# Editing an antibody against a DUF1579 protein

A phenylalanine on a loop of the target is the landmark of this site, with both chains of the starting antibody gathered around its ring. The target is a DUF1579 domain-containing protein from Erythrobacteraceae, and the binder is an antibody Fv. Every structure and binding outcome here is a prediction from modeled complexes, not a measurement.

Target sequence: MTCEPLDLTGQWHGTYTYPRNYGPATPFLATIEDQAGSLFGSIIEPDAFHGSQETMEAAIAGHRAGRSVDFTKTYRGQQFGYENPVDYVGQLSSDGLSVSGVWSLIEHNGTFEMFREISLSAQVEDEASEEVHEALEL

Starting binder: VH: EVQLVESGGGLVQPGGSLRLSCAASGFTFYYQDMHWVRQAPGKGLEWVASIDPEGDDTYYADSVKGRFTISADTSKNTAYLQMNSLRAEDTAVYYCARGPSGPSGDYKGTFEYWGQGTLVTVSS VL: DIQMTQSPSSLSASVGDRVTITCRASQSVSDDLAWYQQKPGKAPKLLIYSASKLLSGVPSRFSGSRSGTDFTLTISSLQPEDFATYYCQQDKSRPYTFGQGTKVEIK

Predicted starting complex, target first:
């Protein structure tokens, strides 16, 4: 039985969370390229853990097989507390608009979700980007 | 930013007890292992104890095992060091310390944040 | 327990000098070594983590390196504010242990 390929190429707005109060829920903006299941791209997110107004950048590398999504997030900078890659494993929804799952480190894991809108007007994309930008500035 | 403030130090006789507190505060709170590190006057640094604030996992240096108890009250963002059966060699400035703030840091015993310390003097 | 042997115990140097402090672990600690600066009457301040990684906000004149169980803290051009005692510390395994310290005095 075959399914139509699902492509993750695009801009995704997401949030990752920690169990209990180990860390803040953190919004992120991901830009993903999907070339036949090979995933790469970037993430931006606020430095919510140091309470600074800085933006943290990370690289994405991974793969998709059907709706199964598996990528590693690696922060680009040299900042204490951001040094280890984080594994993300999730499922793409049947409509192709959301991915949800778990992120993991050796000692910790939590959940994430991210969503995209289908090719919509620039106004809708601009509003979503502004929400992430405002969160980053707070 | 994370701030750590120790309290509870003072003068105590050998065999006595003291309870140290370490109050943590900051803009956004994250639990990391909390640690106590001490420094005898004119001497170097010695790790004393650690606690995982969510679990019951506690760890002690052999020099204090059985006499000191580390604990945490996560609702108050505070760690404690109960020191019993104190000896002259326990005389030191006691620092609380904490590892990195971040989403993917190593949570071992590298101490990014330190309090200013509280002096414990054990003397007759 | 892992012993950390630090040398020299003290040194005197002039502003602008290159200063090197060494620390030897009694067994492998991989890169699990930190360097701290402590000024009189103050708490220690982390400079270097993971043997060679500079903490944000620490001047770039500080650097760390590893060769096997030997670790080095280097100050490439000593400044007046670098007068302090420096400690290495392994965090590979409990008990976490510190070197005995190196007092750096400015001539």

Numbering runs sequentially along each chain. Binder residues are marked heavy-chain or light-chain, and unmarked residues belong to the target. That phenylalanine is Phe80. Nearby, heavy-chain CDR-H3 reaches among Tyr16, Phe49, Tyr75 and Tyr82, while CDR-H1 and CDR-H2 face the loop around Tyr22. Each trial is compared with the parent sequence, the best design so far.

Trial 1. The heavy-chain Y30W and S101A variant shows improved predicted binding. In CDR-H1, position 30 leaves Gly23, Pro24 and Phe49 to pack on Tyr22 and form a backbone hydrogen bond with it. In CDR-H3, the alanine keeps the serine's backbone bond to His50 and adds packing on Phe49 and His50, as suits a methyl group between rings. Either edit could be responsible, and both carry forward.

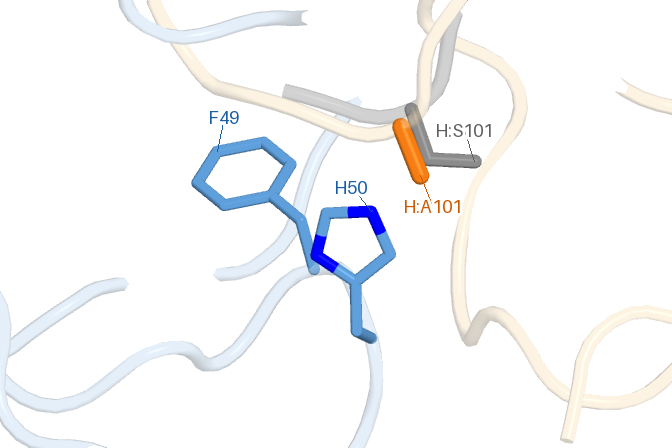
Heavy-chain S101A beside Phe49 and His50, with the old side chain gray, the new one orange and target residues blue. These views use one predicted model apiece and draw its polar contacts as dashes; the text goes by what most predictions agree on, which may be fewer bonds.

Trial 2. With heavy-chain G105A and D106K in place, the binder is predicted to outbind the parent sequence. The alanine keeps its backbone bond to Gly81, packs against it and adds a backbone bond to Asn84. The lysine trades the aspartate's bond to Asn84 for packing and a backbone bond with Glu83. Removing a negative charge near that glutamate plausibly helps, though no salt bridge appears. Both edits stay.

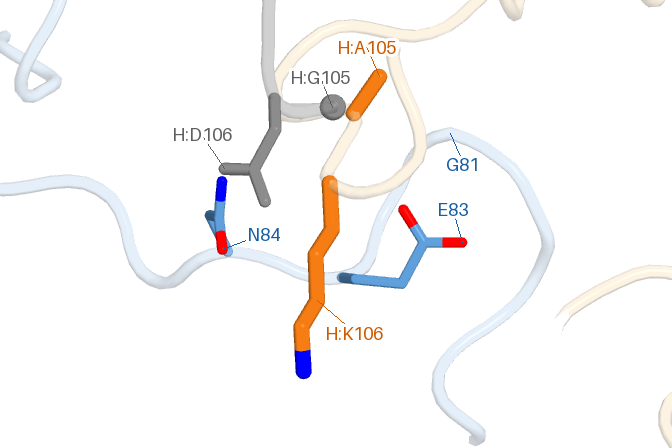
Heavy-chain G105A and D106K with Gly81, Glu83 and Asn84.

Trial 3. Predicted consequence of heavy-chain F29Y: essentially preserved binding. The phenylalanine has no steady target contact, whereas the tyrosine packs on Tyr22, Gly23, Pro24 and Phe49 and hydrogen-bonds to the Phe49 backbone. The extra contacts bring no clear gain, so the parent sequence stands.

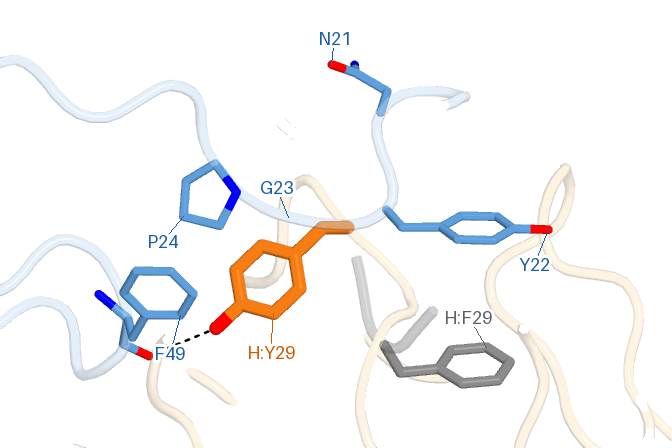
Heavy-chain F29Y near Tyr22, Pro24 and Phe49, with the old binder laid onto the new pose.

Trial 4. The heavy-chain E54W variant binds better in the model. In the parent sequence, this CDR-H2 glutamate packs only on Tyr22. Tryptophan spreads across Tyr18, Pro19, Tyr22 and His108, and its broad face probably suits this patch of rings. Heavy-chain Phe29 also settles onto Asn21, Tyr22 and Gly23. The edit carries forward.

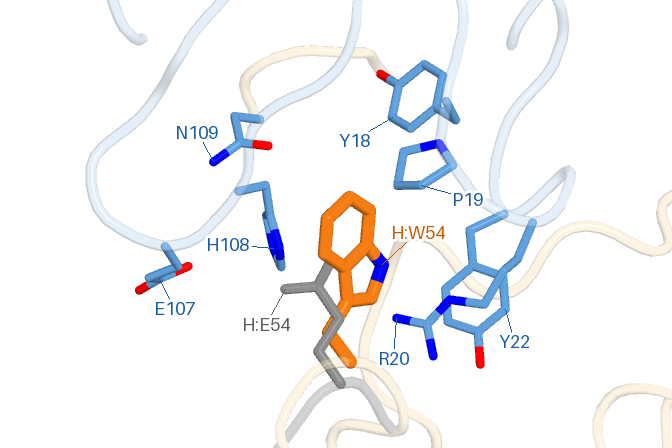
Heavy-chain E54W among Tyr18, Pro19, Tyr22 and His108.

Trial 5. With heavy-chain F29P, G102R, P103T and K106R, the binder is predicted to fall far behind the parent sequence. No reliable pose emerges, so the new contacts are unknown. The edits remove a ring from the Asn21 to Pro24 stretch and a proline from among Tyr16, Phe49, Tyr75 and Tyr82. Arginine may also crowd the glycine's spot, but no single cause can be picked out.

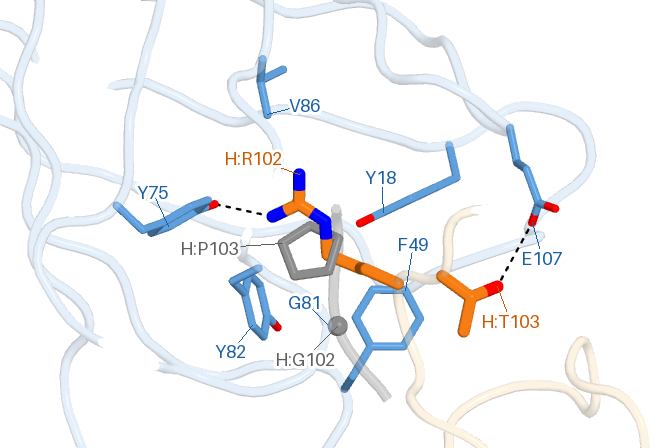
Heavy-chain G102R and P103T near Tyr18, Phe49, Tyr75 and Tyr82.

Trial 6. Expected consequence of heavy-chain P53L, W54D, A105G and E112D: much weaker binding. Aspartate at 54 keeps only Tyr22 of the tryptophan's four partners, and glycine at 105 loses the bonds to Gly81 and Asn84. The shorter acid at 112 still packs on Phe80 but no longer bonds to His50. Position 53 just grazes Tyr22 either way. The losses at the other three positions may add up.

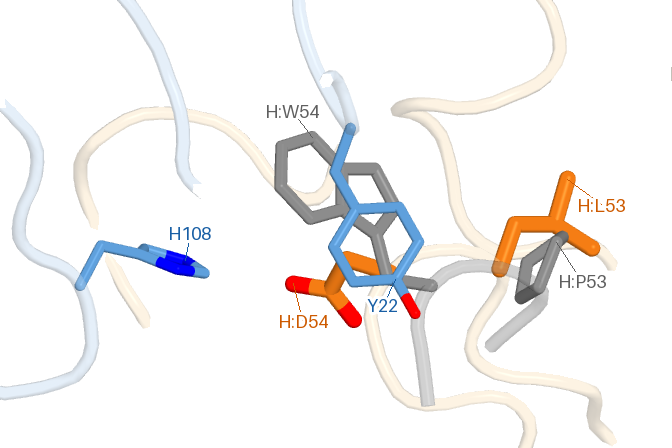
Heavy-chain W54D and P53L near Tyr22 and His108, with the old binder laid onto the new pose.

Trial 7. The heavy-chain W30Y variant shows reduced predicted binding. The backbone bond to Tyr22 disappears, and the tyrosine finds no steady partner. Heavy-chain Phe29 also lets go of Asn21, Tyr22 and Gly23. With these neighbors, tryptophan seems to help hold CDR-H1 against the target.

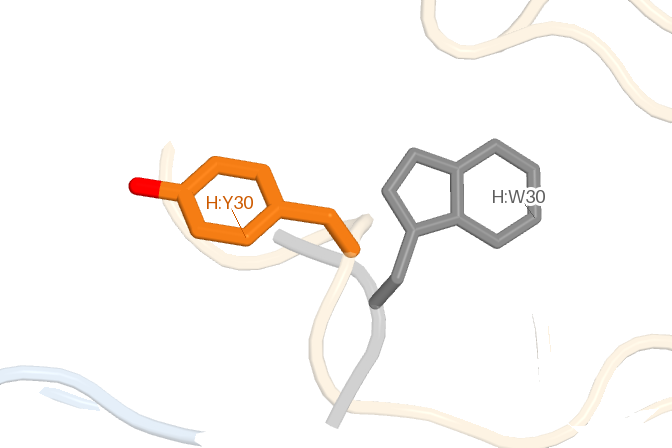
Heavy-chain W30Y, with the old binder laid onto the new pose and no target residue close enough to draw.

Trial 8. With light-chain Y49H, the modeled binder underperforms the parent sequence. This framework tyrosine packs on Phe80 and hydrogen-bonds to its backbone. Histidine keeps the packing but loses the bond, probably because it lacks the reach of the tyrosine's hydroxyl. Heavy-chain Phe29 loses contacts too.

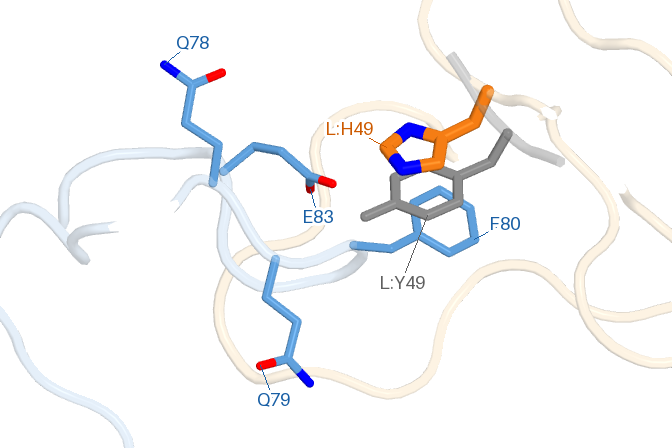
Light-chain Y49H beside Gln78, Gln79, Phe80 and Glu83.

Trial 9. Predicted consequence of heavy-chain F29Y, W30Y, P53L and Y113F: strengthened binding. Tyrosine at 29 adds packing on Phe49 and a bond to its backbone. Position 30 moves its backbone bond to Asn21 and packs on Tyr22, which the leucine at 53 and heavy-chain Gln32 now also engage. Position 113 still only brushes His50. Neither F29Y nor W30Y helped alone in earlier backgrounds, so the edits may work together to reseat CDR-H1. All four carry forward.

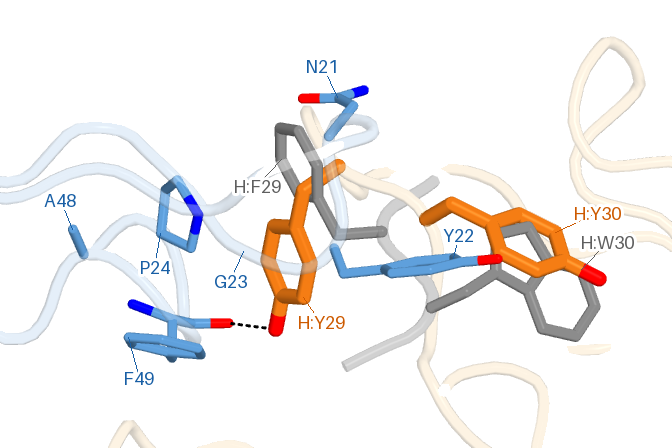
Heavy-chain F29Y and W30Y with Asn21, Tyr22, Pro24 and Phe49.

Trial 10. The heavy-chain Y29F, L53P, W54E and A105G variant shows greatly reduced predicted binding. It restores four starting residues, and the model cannot place it with confidence. The edits take away the hydroxyl that reaches Phe49, two side chains on Tyr22 and the methyl against Gly81, but their separate costs are unknown.

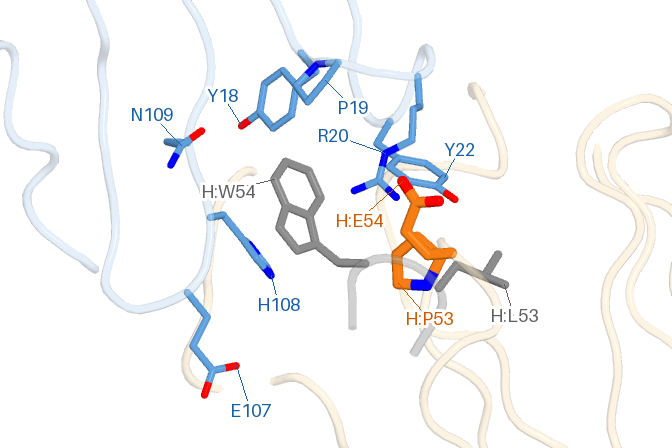
Heavy-chain W54E and L53P near Tyr18, Tyr22 and His108, with the variant laid onto the earlier design's pose.

Trial 11. With heavy-chain A105V and Y107I, the binder is expected to trail the parent sequence. Valine keeps the backbone bond to Asn84 but loses both contacts with Gly81. Isoleucine scarcely reaches Glu83, where the tyrosine packed, and heavy-chain Lys106 loses its bond to that residue. Branched side chains may fit this stretch of CDR-H3 poorly.

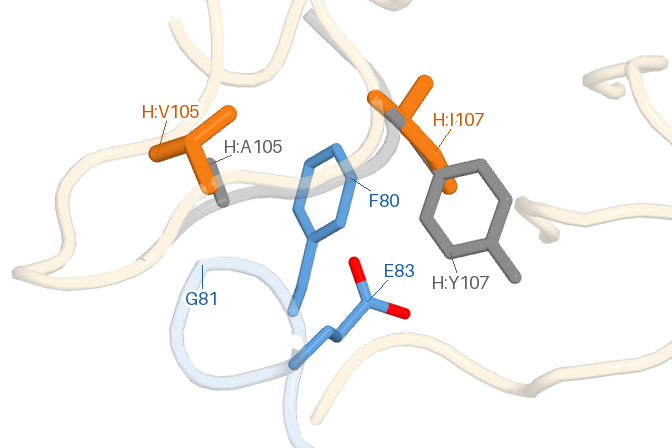
Heavy-chain A105V and Y107I near Phe80, Gly81 and Glu83.

Trial 12. Modeled consequence of heavy-chain Y29N and F113L: weakened binding. Neither new residue holds a steady contact. Position 113 had little to lose, but position 29 gives up Asn21, Gly23, Pro24 and Phe49, making it the likelier cause. Heavy-chain Tyr30 and Gln32 also lose their bonds to the Tyr22 loop.

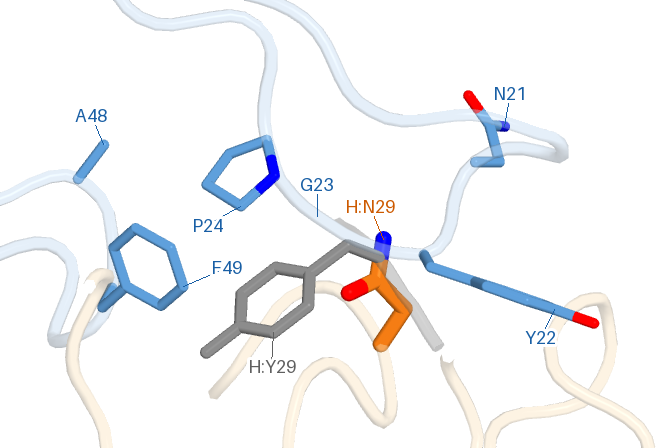
Heavy-chain Y29N near Asn21, Gly23, Pro24 and Phe49.

Trial 13. The heavy-chain Y30T and E112I variant binds far worse in the model. Threonine keeps the tyrosine's contacts with Asn21 and Tyr22. Isoleucine still packs on Phe80, but its nonpolar side chain cannot bond to His50, and heavy-chain Ala101 and Pro103 lose contacts with His50 and Tyr18, respectively. That points toward position 112, though the contacts hardly explain so large a drop.

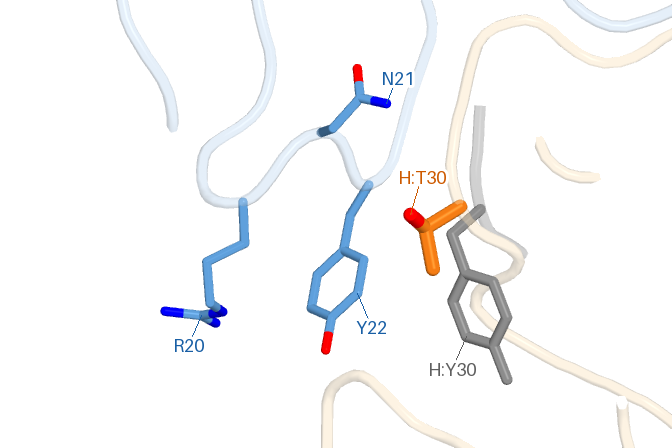
Heavy-chain Y30T beside Arg20, Asn21 and Tyr22.

Trial 14. With heavy-chain Y29F, W54E and K106D plus light-chain S52D, the binder is predicted to fall well short of the parent sequence. Position 29 loses its hold, and position 54 keeps only His108 as a partner. The new heavy-chain acids at 54 and 106 sit near Glu107 and Glu83, respectively, where repulsion is likely. The light-chain position makes no steady contact before or after.

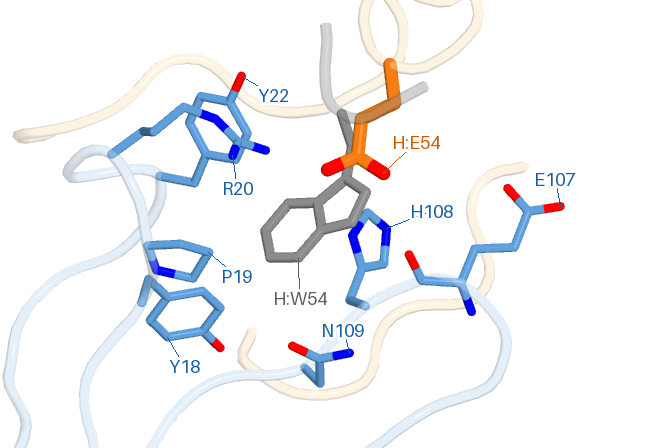
Heavy-chain W54E near Tyr22, Glu107 and His108.

Trial 15. Predicted consequence of heavy-chain G102W and P103I: severely weakened binding. No dependable pose is found. In the parent sequence, the glycine skims Phe49, Gly81 and Tyr82, while the proline nestles among four aromatic rings and bonds through its backbone to Tyr18. As in trial 5, added bulk or a changed loop shape may keep CDR-H3 from seating.

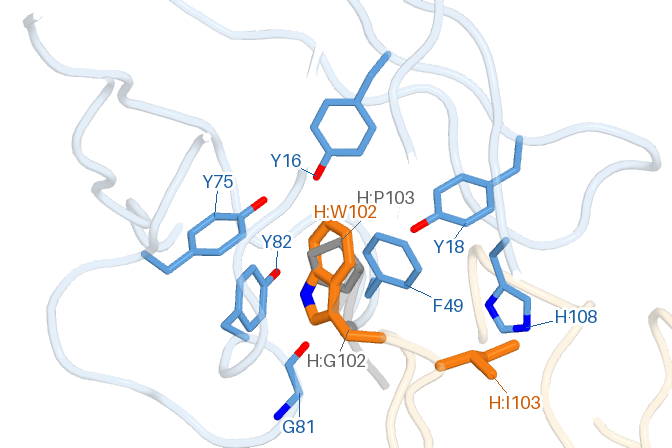
Heavy-chain G102W and P103I near Tyr16, Phe49, Tyr75 and Tyr82, with the variant laid onto the earlier design's pose.

Trial 16. The heavy-chain W54D and A105G variant shows lower predicted binding. Aspartate gains a salt bridge to Arg20 and a hydrogen bond to His108, but gives up Tyr18, Pro19, Tyr22 and the bond to the Glu107 backbone. Glycine keeps only its backbone bond to Gly81. The new polar contacts apparently do not repay the combined losses.

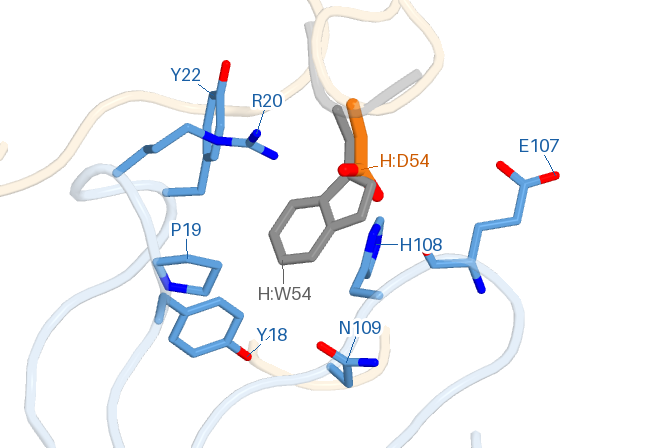
Heavy-chain W54D near Arg20, Tyr22 and His108.

Trial 17. With heavy-chain Y29T, the binder is expected to underperform the parent sequence. Threonine loses all the tyrosine's contacts, and heavy-chain Tyr30 and Gln32 lose their bonds to Asn21 and Tyr22. This echoes trial 12 with a single edit, suggesting that the tyrosine helps anchor its neighbors.

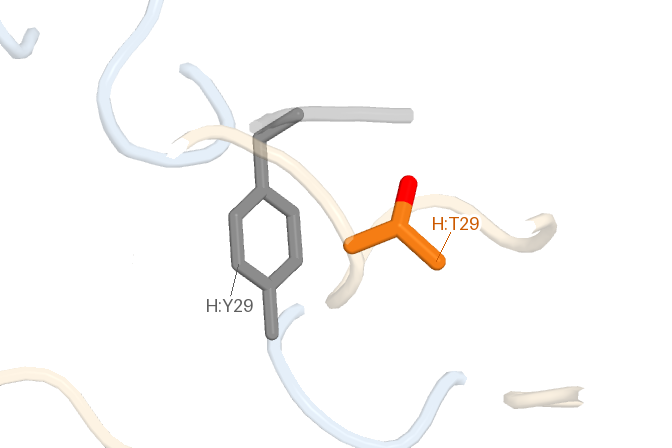
Heavy-chain Y29T, with the old binder laid onto the new pose and no target residue close enough to draw.

The best design overall comes from trial 9, with a confidently modeled interface and far better predicted binding than the start. It carries heavy-chain F29Y, P53L, E54W, S101A, G105A, D106K and Y113F.

Final binder: VH: EVQLVESGGGLVQPGGSLRLSCAASGFTYYYQDMHWVRQAPGKGLEWVASIDLWGDDTYYADSVKGRFTISADTSKNTAYLQMNSLRAEDTAVYYCARGPAGPSAKYKGTFEFWGQGTLVTVSS VL: DIQMTQSPSSLSASVGDRVTITCRASQSVSDDLAWYQQKPGKAPKLLIYSASKLLSGVPSRFSGSRSGTDFTLTISSLQPEDFATYYCQQDKSRPYTFGQGTKVEIK

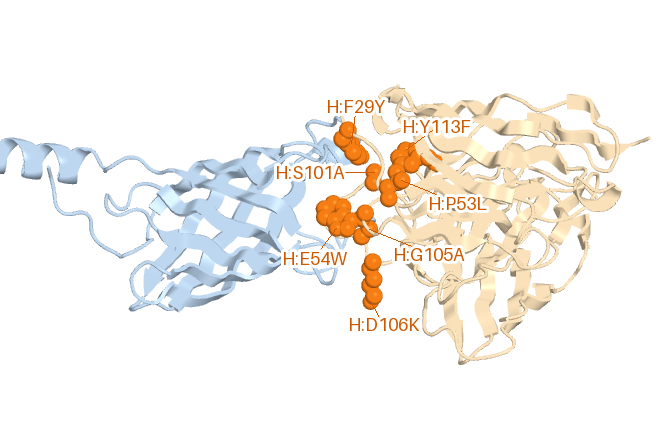
The final complex, with the target pale blue, the binder pale orange and side chains that differ from the start as orange spheres.

So what does this target want? Around the Tyr22 loop, the predictions favor large rings: heavy-chain Trp54 across Tyr18, Pro19, Tyr22 and His108, and heavy-chain Tyr29 reaching Pro24 and Phe49. The preferred residue at heavy-chain position 30 depends on its neighbors.

In CDR-H3, they favor a compact run of heavy-chain Ala101, Gly102, Pro103, Ser104 and Ala105, fitting against the aromatic cluster and bonding to the backbone from Gly81 to Asn84, followed by heavy-chain Lys106 beside Glu83. At Phe80, they favor keeping light-chain Tyr49 for its hydrogen bond and heavy-chain Glu112, which also reaches His50.

The modeled results argue against small side chains at heavy-chain 29, acids at heavy-chain 54 and 106, and bulky or branched replacements at heavy-chain 102, 103 and 105. Many of these preferences come from grouped edits, so the single-edit evidence is clearest for heavy-chain Trp54, heavy-chain Tyr29 and light-chain Tyr49.